How can a small protein cover hydrophobic patches that lie among lysines, arginines and a few acidic side chains? That is the problem posed by this site on a RelE family toxin, from a type II toxin-antitoxin system of Shinella sp.

Target: MKKVIYSKHVLKAFNQMPADDVRRIRSKFLQYASDPASMANNVKRLQGLEYYRLRVGDWRAIFREDGLIVDVIKVARRDTIYKGIPE

Starting 66-residue minibinder: SADEIVDLIINLSKKSGKPIQSVAVPILIYTGMDEKQRKELLKALKKRLPKEDFKKVFKVFKDIFD

In silico complex, binder last:
Amino acid sequence: MKKVIYSKHVLKAFNQMPADDVRRIRSKFLQYASDPASMANNVKRLQGLEYYRLRVGDWRAIFREDGLIVDVIKVARRDTIYKGIPE
Amino acid sequence: SADEIVDLIINLSKKSGKPIQSVAVPILIYTGMDEKQRKELLKALKKRLPKEDFKKVFKVFKDIFD
Repeated sequence: MKKVIYSKHVLKAFNQMPADDVRRIRSKFLQYASDPASMANNVKRLQGLEYYRLRVGDWRAIFREDGLIVDVIKVARRDTIYKGIPE
Repeated sequence: SADEIVDLIINLSKKSGKPIQSVAVPILIYTGMDEKQRKELLKALKKRLPKEDFKKVFKVFKDIFD
């Protein structure tokens, strides 16, 4: 099982979030680290980047990983402004 | 301003050789930027980037936020 590490920026964001949401995100990262396949529907590789996105309710967490660690670098709330911008 | 940020994004991508989305997306998701500022930046990116480059930025943005 890989170790889950949260960046300083993520820990700061966690302090400003509902505690239940923080617990859900932490729980989902532990699940991912233990059994990545169980999280396949929530995890997506970001095209052209060496990062992944984990979806947890209204939250999106950006992380990278290697053989030893899952490194969580950013957490952001869902944002739908892109739907009002024509491609 | 949004145009100044686009200038920065373009210049950083050119000098670093990194894909435009790897420079633009971290700025777009910066927590100090509110929804209005982010929307204005996306509009400016669409106006100023080549179509294929904007598609890459927008694709990553959509994949993050759904």

None of these binders was made or assayed; structures and outcomes alike are predictions. Each mutant derives from the template, the best design so far, and replaces it only by ranking better.

What comes of leucine in place of Phe58, which touches target Tyr82, Ile85 and Glu87, and tryptophan in place of Val60, which touches target Leu46? The mutant ranks about the same. Leu58 loses target Ile85 and Trp60 only grazes the surface, perhaps offset by new contacts from binder Ile29 and Thr31.

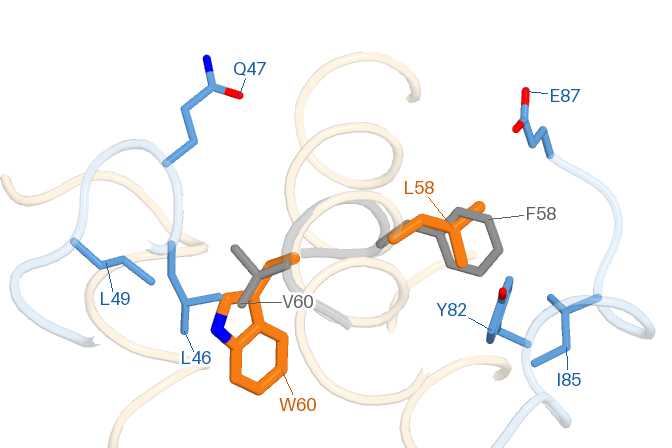
Leucine and tryptophan (orange) in place of Phe58 and Val60 (gray), with target Leu46, Tyr82 and Ile85 (blue). Each close-up shows one of several predicted models, with close polar atoms joined by dashes; the description keeps to bonds found in a majority of the models.

What about aspartate in place of Glu35, near the like-charged target Asp79, and lysine in place of Val60, against target Leu46? This ranks worse. No reliable bound structure emerges, possibly because lysine brings charge to a hydrophobic patch.

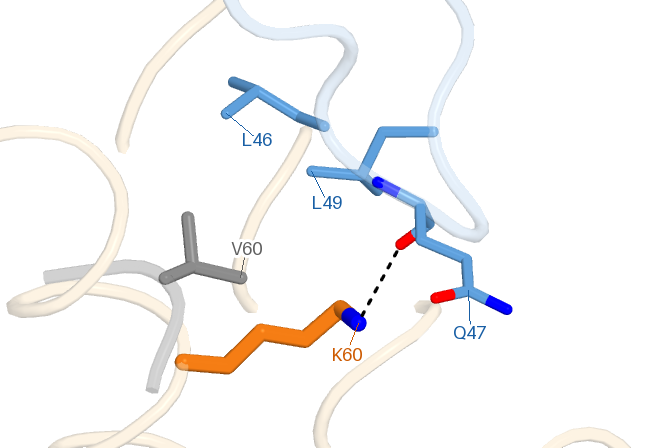
Lysine in place of Val60, with target Leu46 and Leu49.

Does anything change with aspartate in place of Tyr30, which grazes target Lys74, and leucine in place of Glu35, beside target Asp79? The ranking holds level. Both new residues make only glancing contact, so removing the repulsion seems insufficient here.

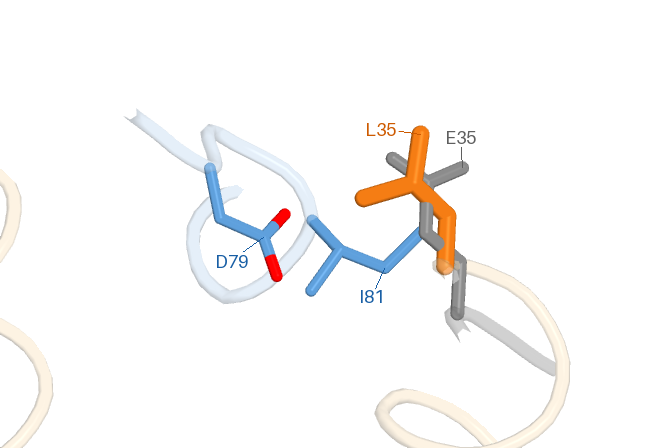
Leucine in place of Glu35, with target Asp79 and Ile81.

What follows from histidine in place of Gln21, which skims target Gln47 to Leu49, and tryptophan in place of Glu35, beside target Asp79? The pair ranks about even. His21 hydrogen-bonds to the target's Gln47 backbone and Trp35 to its Asp79, but binder Arg38 loses its salt bridge to that aspartate, perhaps cancelling the gains.

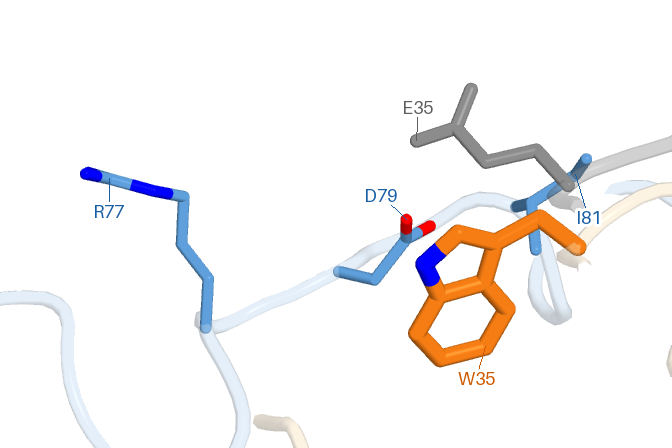
Tryptophan in place of Glu35, with target Asp79 and Ile81.

How about serine in place of Glu35, beside target Asp79, and leucine in place of Phe58, against target Tyr82, Ile85 and Glu87? This ranks better and becomes the template. Ser35 hydrogen-bonds to target Asp79, while Leu58 makes little contact. Trading repulsion for a compact hydrogen-bond donor is the likely benefit, though serine is not tried alone.

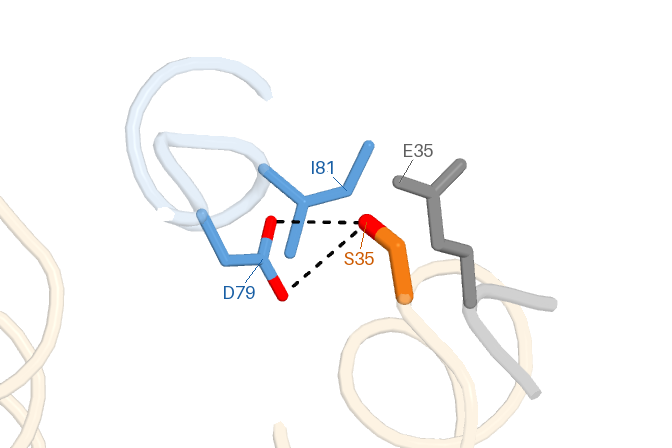
Serine in place of Glu35, with target Asp79 and Ile81.

What happens with histidine in place of Ser13, which has no lasting contact, and leucine in place of Lys43, against target Ile85? The mutant ranks better, and both mutations stay. His13 remains unengaged, Leu43 meets target Ile85, and binder Arg38 gains a hydrogen bond to target Tyr82. Leucine plausibly suits a hydrophobic neighbour better than lysine does.

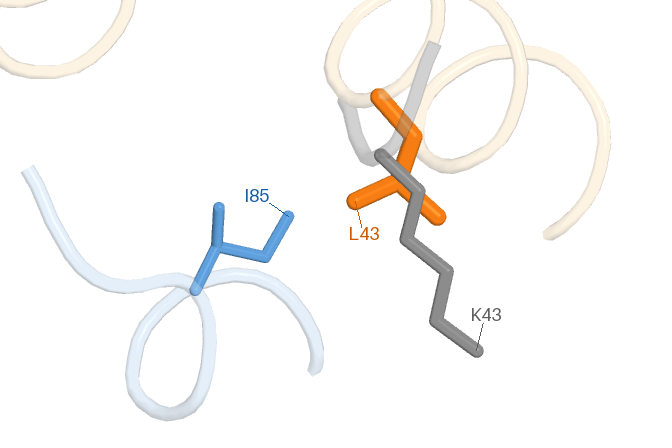
Leucine in place of Lys43, with target Ile85.

What of methionine in place of Ser22, which brushes target Gly48 and Leu49, and glycine in place of Asp66, which salt-bridges target Lys83? Ranking better, this becomes the template. Met22 rests against target Leu49, while Gly66 loses the salt bridge but keeps backbone hydrogen bonds to target Arg55 and Arg60. Added hydrophobic contact may outweigh the lost charge pair.

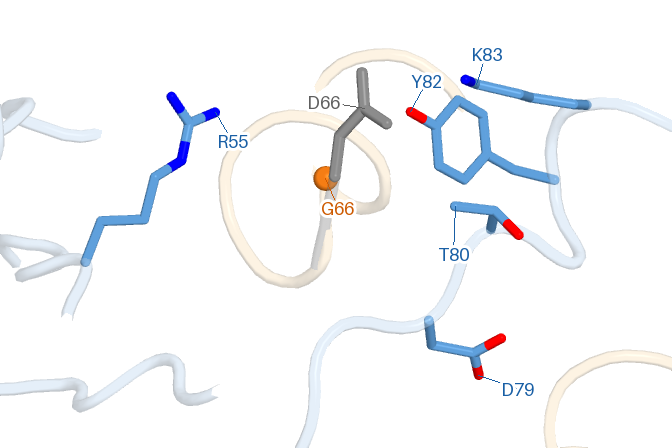
Glycine in place of Asp66, with target Arg55 and Lys83.

How does the binder fare with tryptophan in place of Leu28, which grazes target Lys74, and histidine in place of Lys59, near the like-charged target Lys44? It ranks worse. Trp28 reaches target Ile62 and Lys74, and His59 hydrogen-bonds to target Glu87. However, binder Ile29 loses target Ile62, suggesting that the bulky ring displaces existing packing.

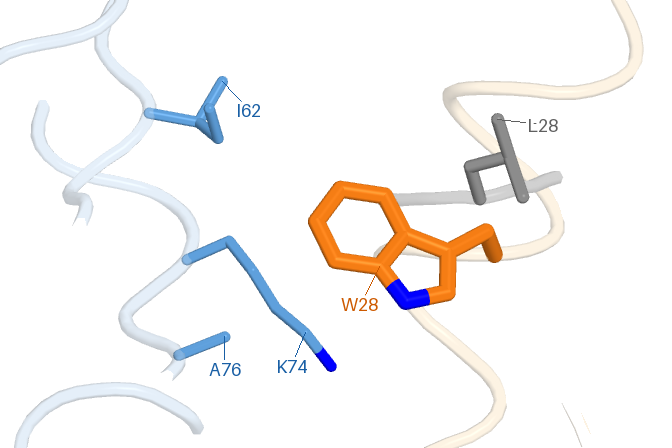
Tryptophan in place of Leu28, with target Ile62 and Lys74.

Binder Lys46 hydrogen-bonds to the target's Pro86 backbone, Lys62 touches target Tyr82, and Ile64 touches target Leu46 and Ile62. What do arginine, glutamate and valine, respectively, do in their place? Together they rank far worse. Those contacts all persist, leaving the drop poorly explained, although Glu62 might repel target Glu87, which pairs with Lys62 in the starting design.

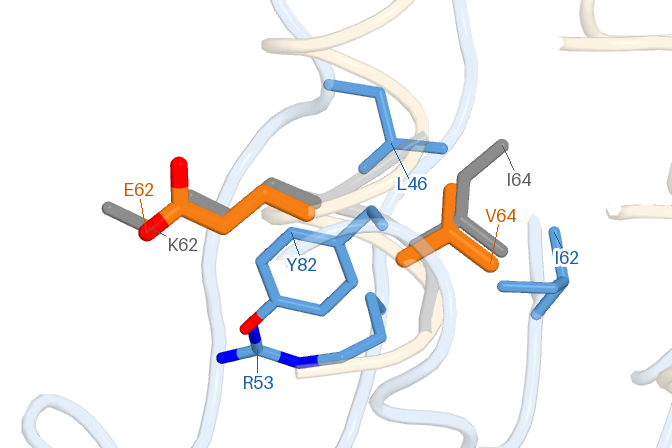
Valine in place of Ile64 and glutamate in place of Lys62, with target Leu46, Ile62 and Tyr82.

Binder Leu43 touches target Ile85, Lys46 bonds to target Pro86, and Phe61 lies against target Asp79, Ile81 and Tyr82. What if isoleucine, glutamate and tyrosine take their respective places? The result ranks far worse. Ile43 and Glu46 touch target Ile85, but glutamate cannot donate lysine's hydrogen bond. Tyr61 bonds to target Asp79 while binder Ser35 lets go of it. Either loss could matter.

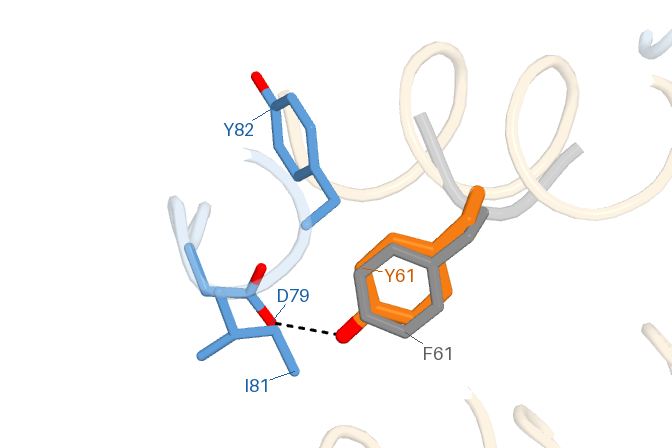
Tyrosine in place of Phe61, with target Asp79, Ile81 and Tyr82.

What results from threonine in place of Ser35, bonded to target Asp79, isoleucine in place of Phe61, on the same patch, and glutamate in place of Asp63, salt-bridged to target Lys44? This mutant ranks far worse. Thr35 keeps the bond, but Ile61 loses target Asp79 and Glu63 loses the salt bridge. Side-chain shape and length probably matter even when charge is conserved.

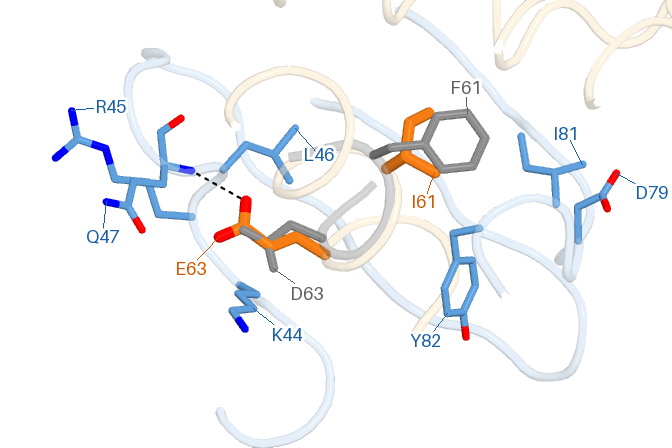
Glutamate in place of Asp63 and isoleucine in place of Phe61, with target Lys44, Asp79 and Tyr82.

Where does the design stand with valine in place of Tyr30, on target Ile73, aspartate in place of Leu43, on target Ile85, and tryptophan in place of Phe54, on target Ile85 and Glu87? It ranks far worse. Val30 and Asp43 disengage and Trp54 only skims the target, so lost hydrophobic packing is the likely cause.

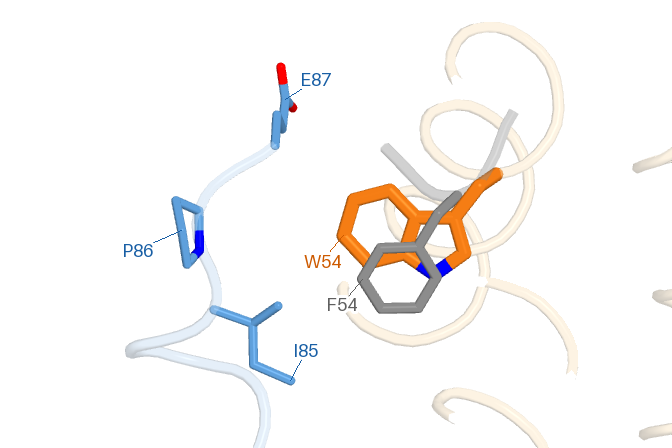
Tryptophan in place of Phe54, with target Ile85, Pro86 and Glu87.

What about glutamate in place of Tyr30, on target Ile73, arginine in place of Lys62, on target Tyr82, and threonine in place of Ile64, on target Leu46 and Ile62? The trio ranks worse. Glu30 hydrogen-bonds to target Tyr51 instead, while the others keep their partners. Polar groups at 30 and 64 may suit these hydrophobic surfaces poorly.

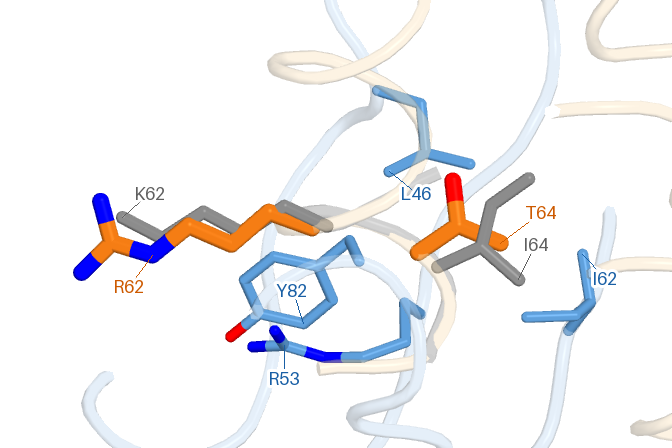
Threonine in place of Ile64 and arginine in place of Lys62, with target Leu46, Ile62 and Tyr82.

What comes of aspartate in place of Gly32, which lacks a steady partner, glutamate in place of Lys39, on target Ile81, and valine in place of Ile64, on target Leu46 and Ile62? This ranks better, and all three enter the template. The contacts are unchanged and do not explain the gain; extra negative charge may complement the basic site.

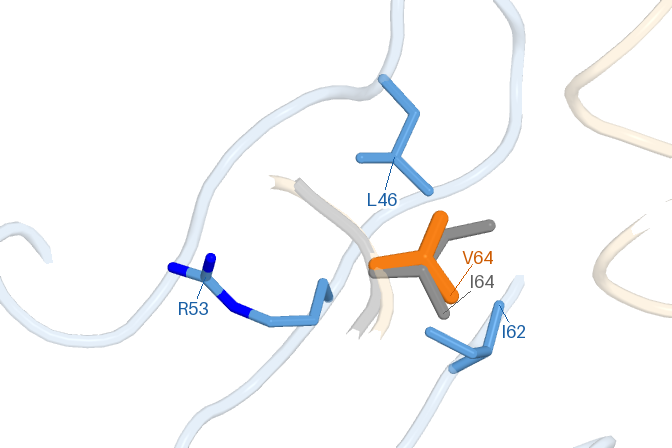
Valine in place of Ile64, with target Leu46 and Ile62.

What happens with methionine in place of Pro26, against target Tyr51, and glutamine in place of Lys59, near target Lys44? The pair ranks far worse. Met26 keeps its partner and Gln59 brushes target Gln47, but binder Val25 loses target Leu46 and Gln47. Proline may help position the binder's second helix.

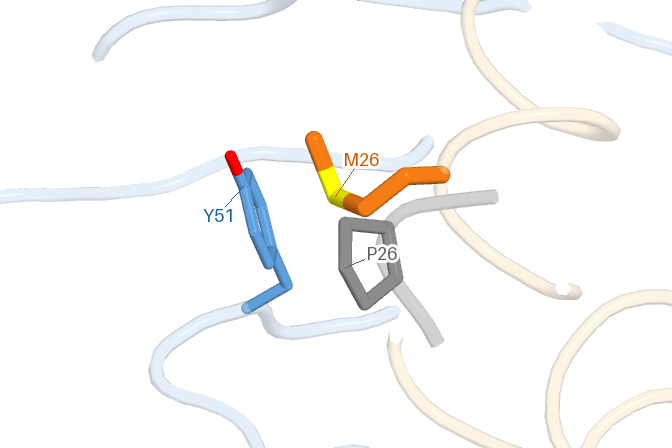
Methionine in place of Pro26, with target Tyr51.

Binder Val25 nestles among target Leu46, Gln47, Leu49 and Tyr51, and Ile29 among target Tyr51, Ile62 and Ile73. What do phenylalanine in place of Val25 and histidine in place of Ile29 bring? They rank far worse. No dependable complex is predicted, perhaps because rings fit badly into these close quarters.

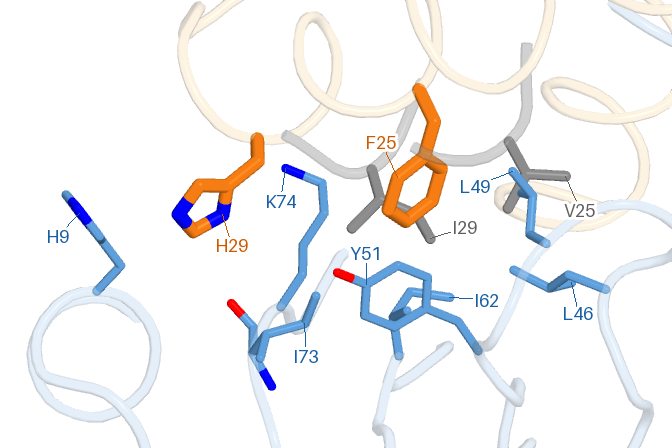
Phenylalanine in place of Val25 and histidine in place of Ile29, with target Leu49, Tyr51 and Ile73.

How about leucine in place of Met33, which has no lasting contact, and glutamine in place of Lys59, near target Lys44? The mutant ranks worse. Neither new residue engages the target, and binder Phe61 loses target Ile81. The cause is unclear, though every mutant lacking Lys59 falls behind, always alongside another mutation.

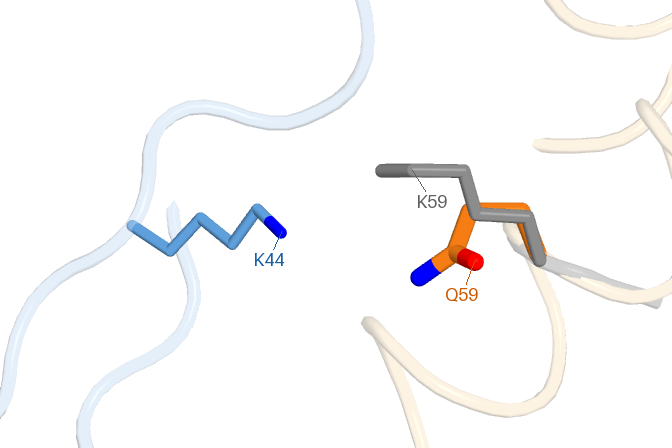
Glutamine in place of Lys59, with target Lys44.

The best design carries His13, Met22, Asp32, Ser35, Glu39, Leu43, Leu58, Val64 and Gly66, and ranks far better than the start: SADEIVDLIINLHKKSGKPIQMVAVPILIYTDMDSKQREELLLALKKRLPKEDFKKVLKVFKDVFG

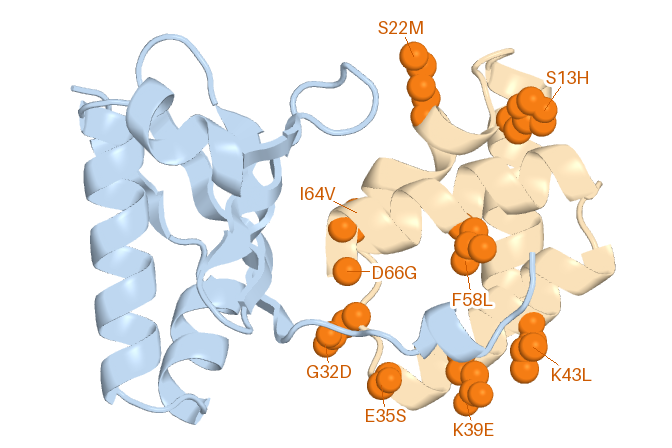
The final complex, with the target pale blue, the binder pale orange and mutated side chains as orange spheres.

The predictions, drawn from combined mutations, favor aliphatic binder residues at 22, 25, 29 and 64 over the target patch of Leu46, Leu49, Tyr51 and Ile62, with Pro26 and Tyr30 alongside. They favor binder Leu42, Leu43 and Phe61 over target Ile81, Tyr82 and Ile85. Around these patches, they prefer a small hydrogen-bond donor at 35 for target Asp79, lysine at 46 for the target backbone, aspartate at 63 for target Lys44, and retained lysines at 59 and 62. They disfavor rings at 25, 28 and 29, acids at 43, 46 and 62, and charged or polar side chains at 60 and 64.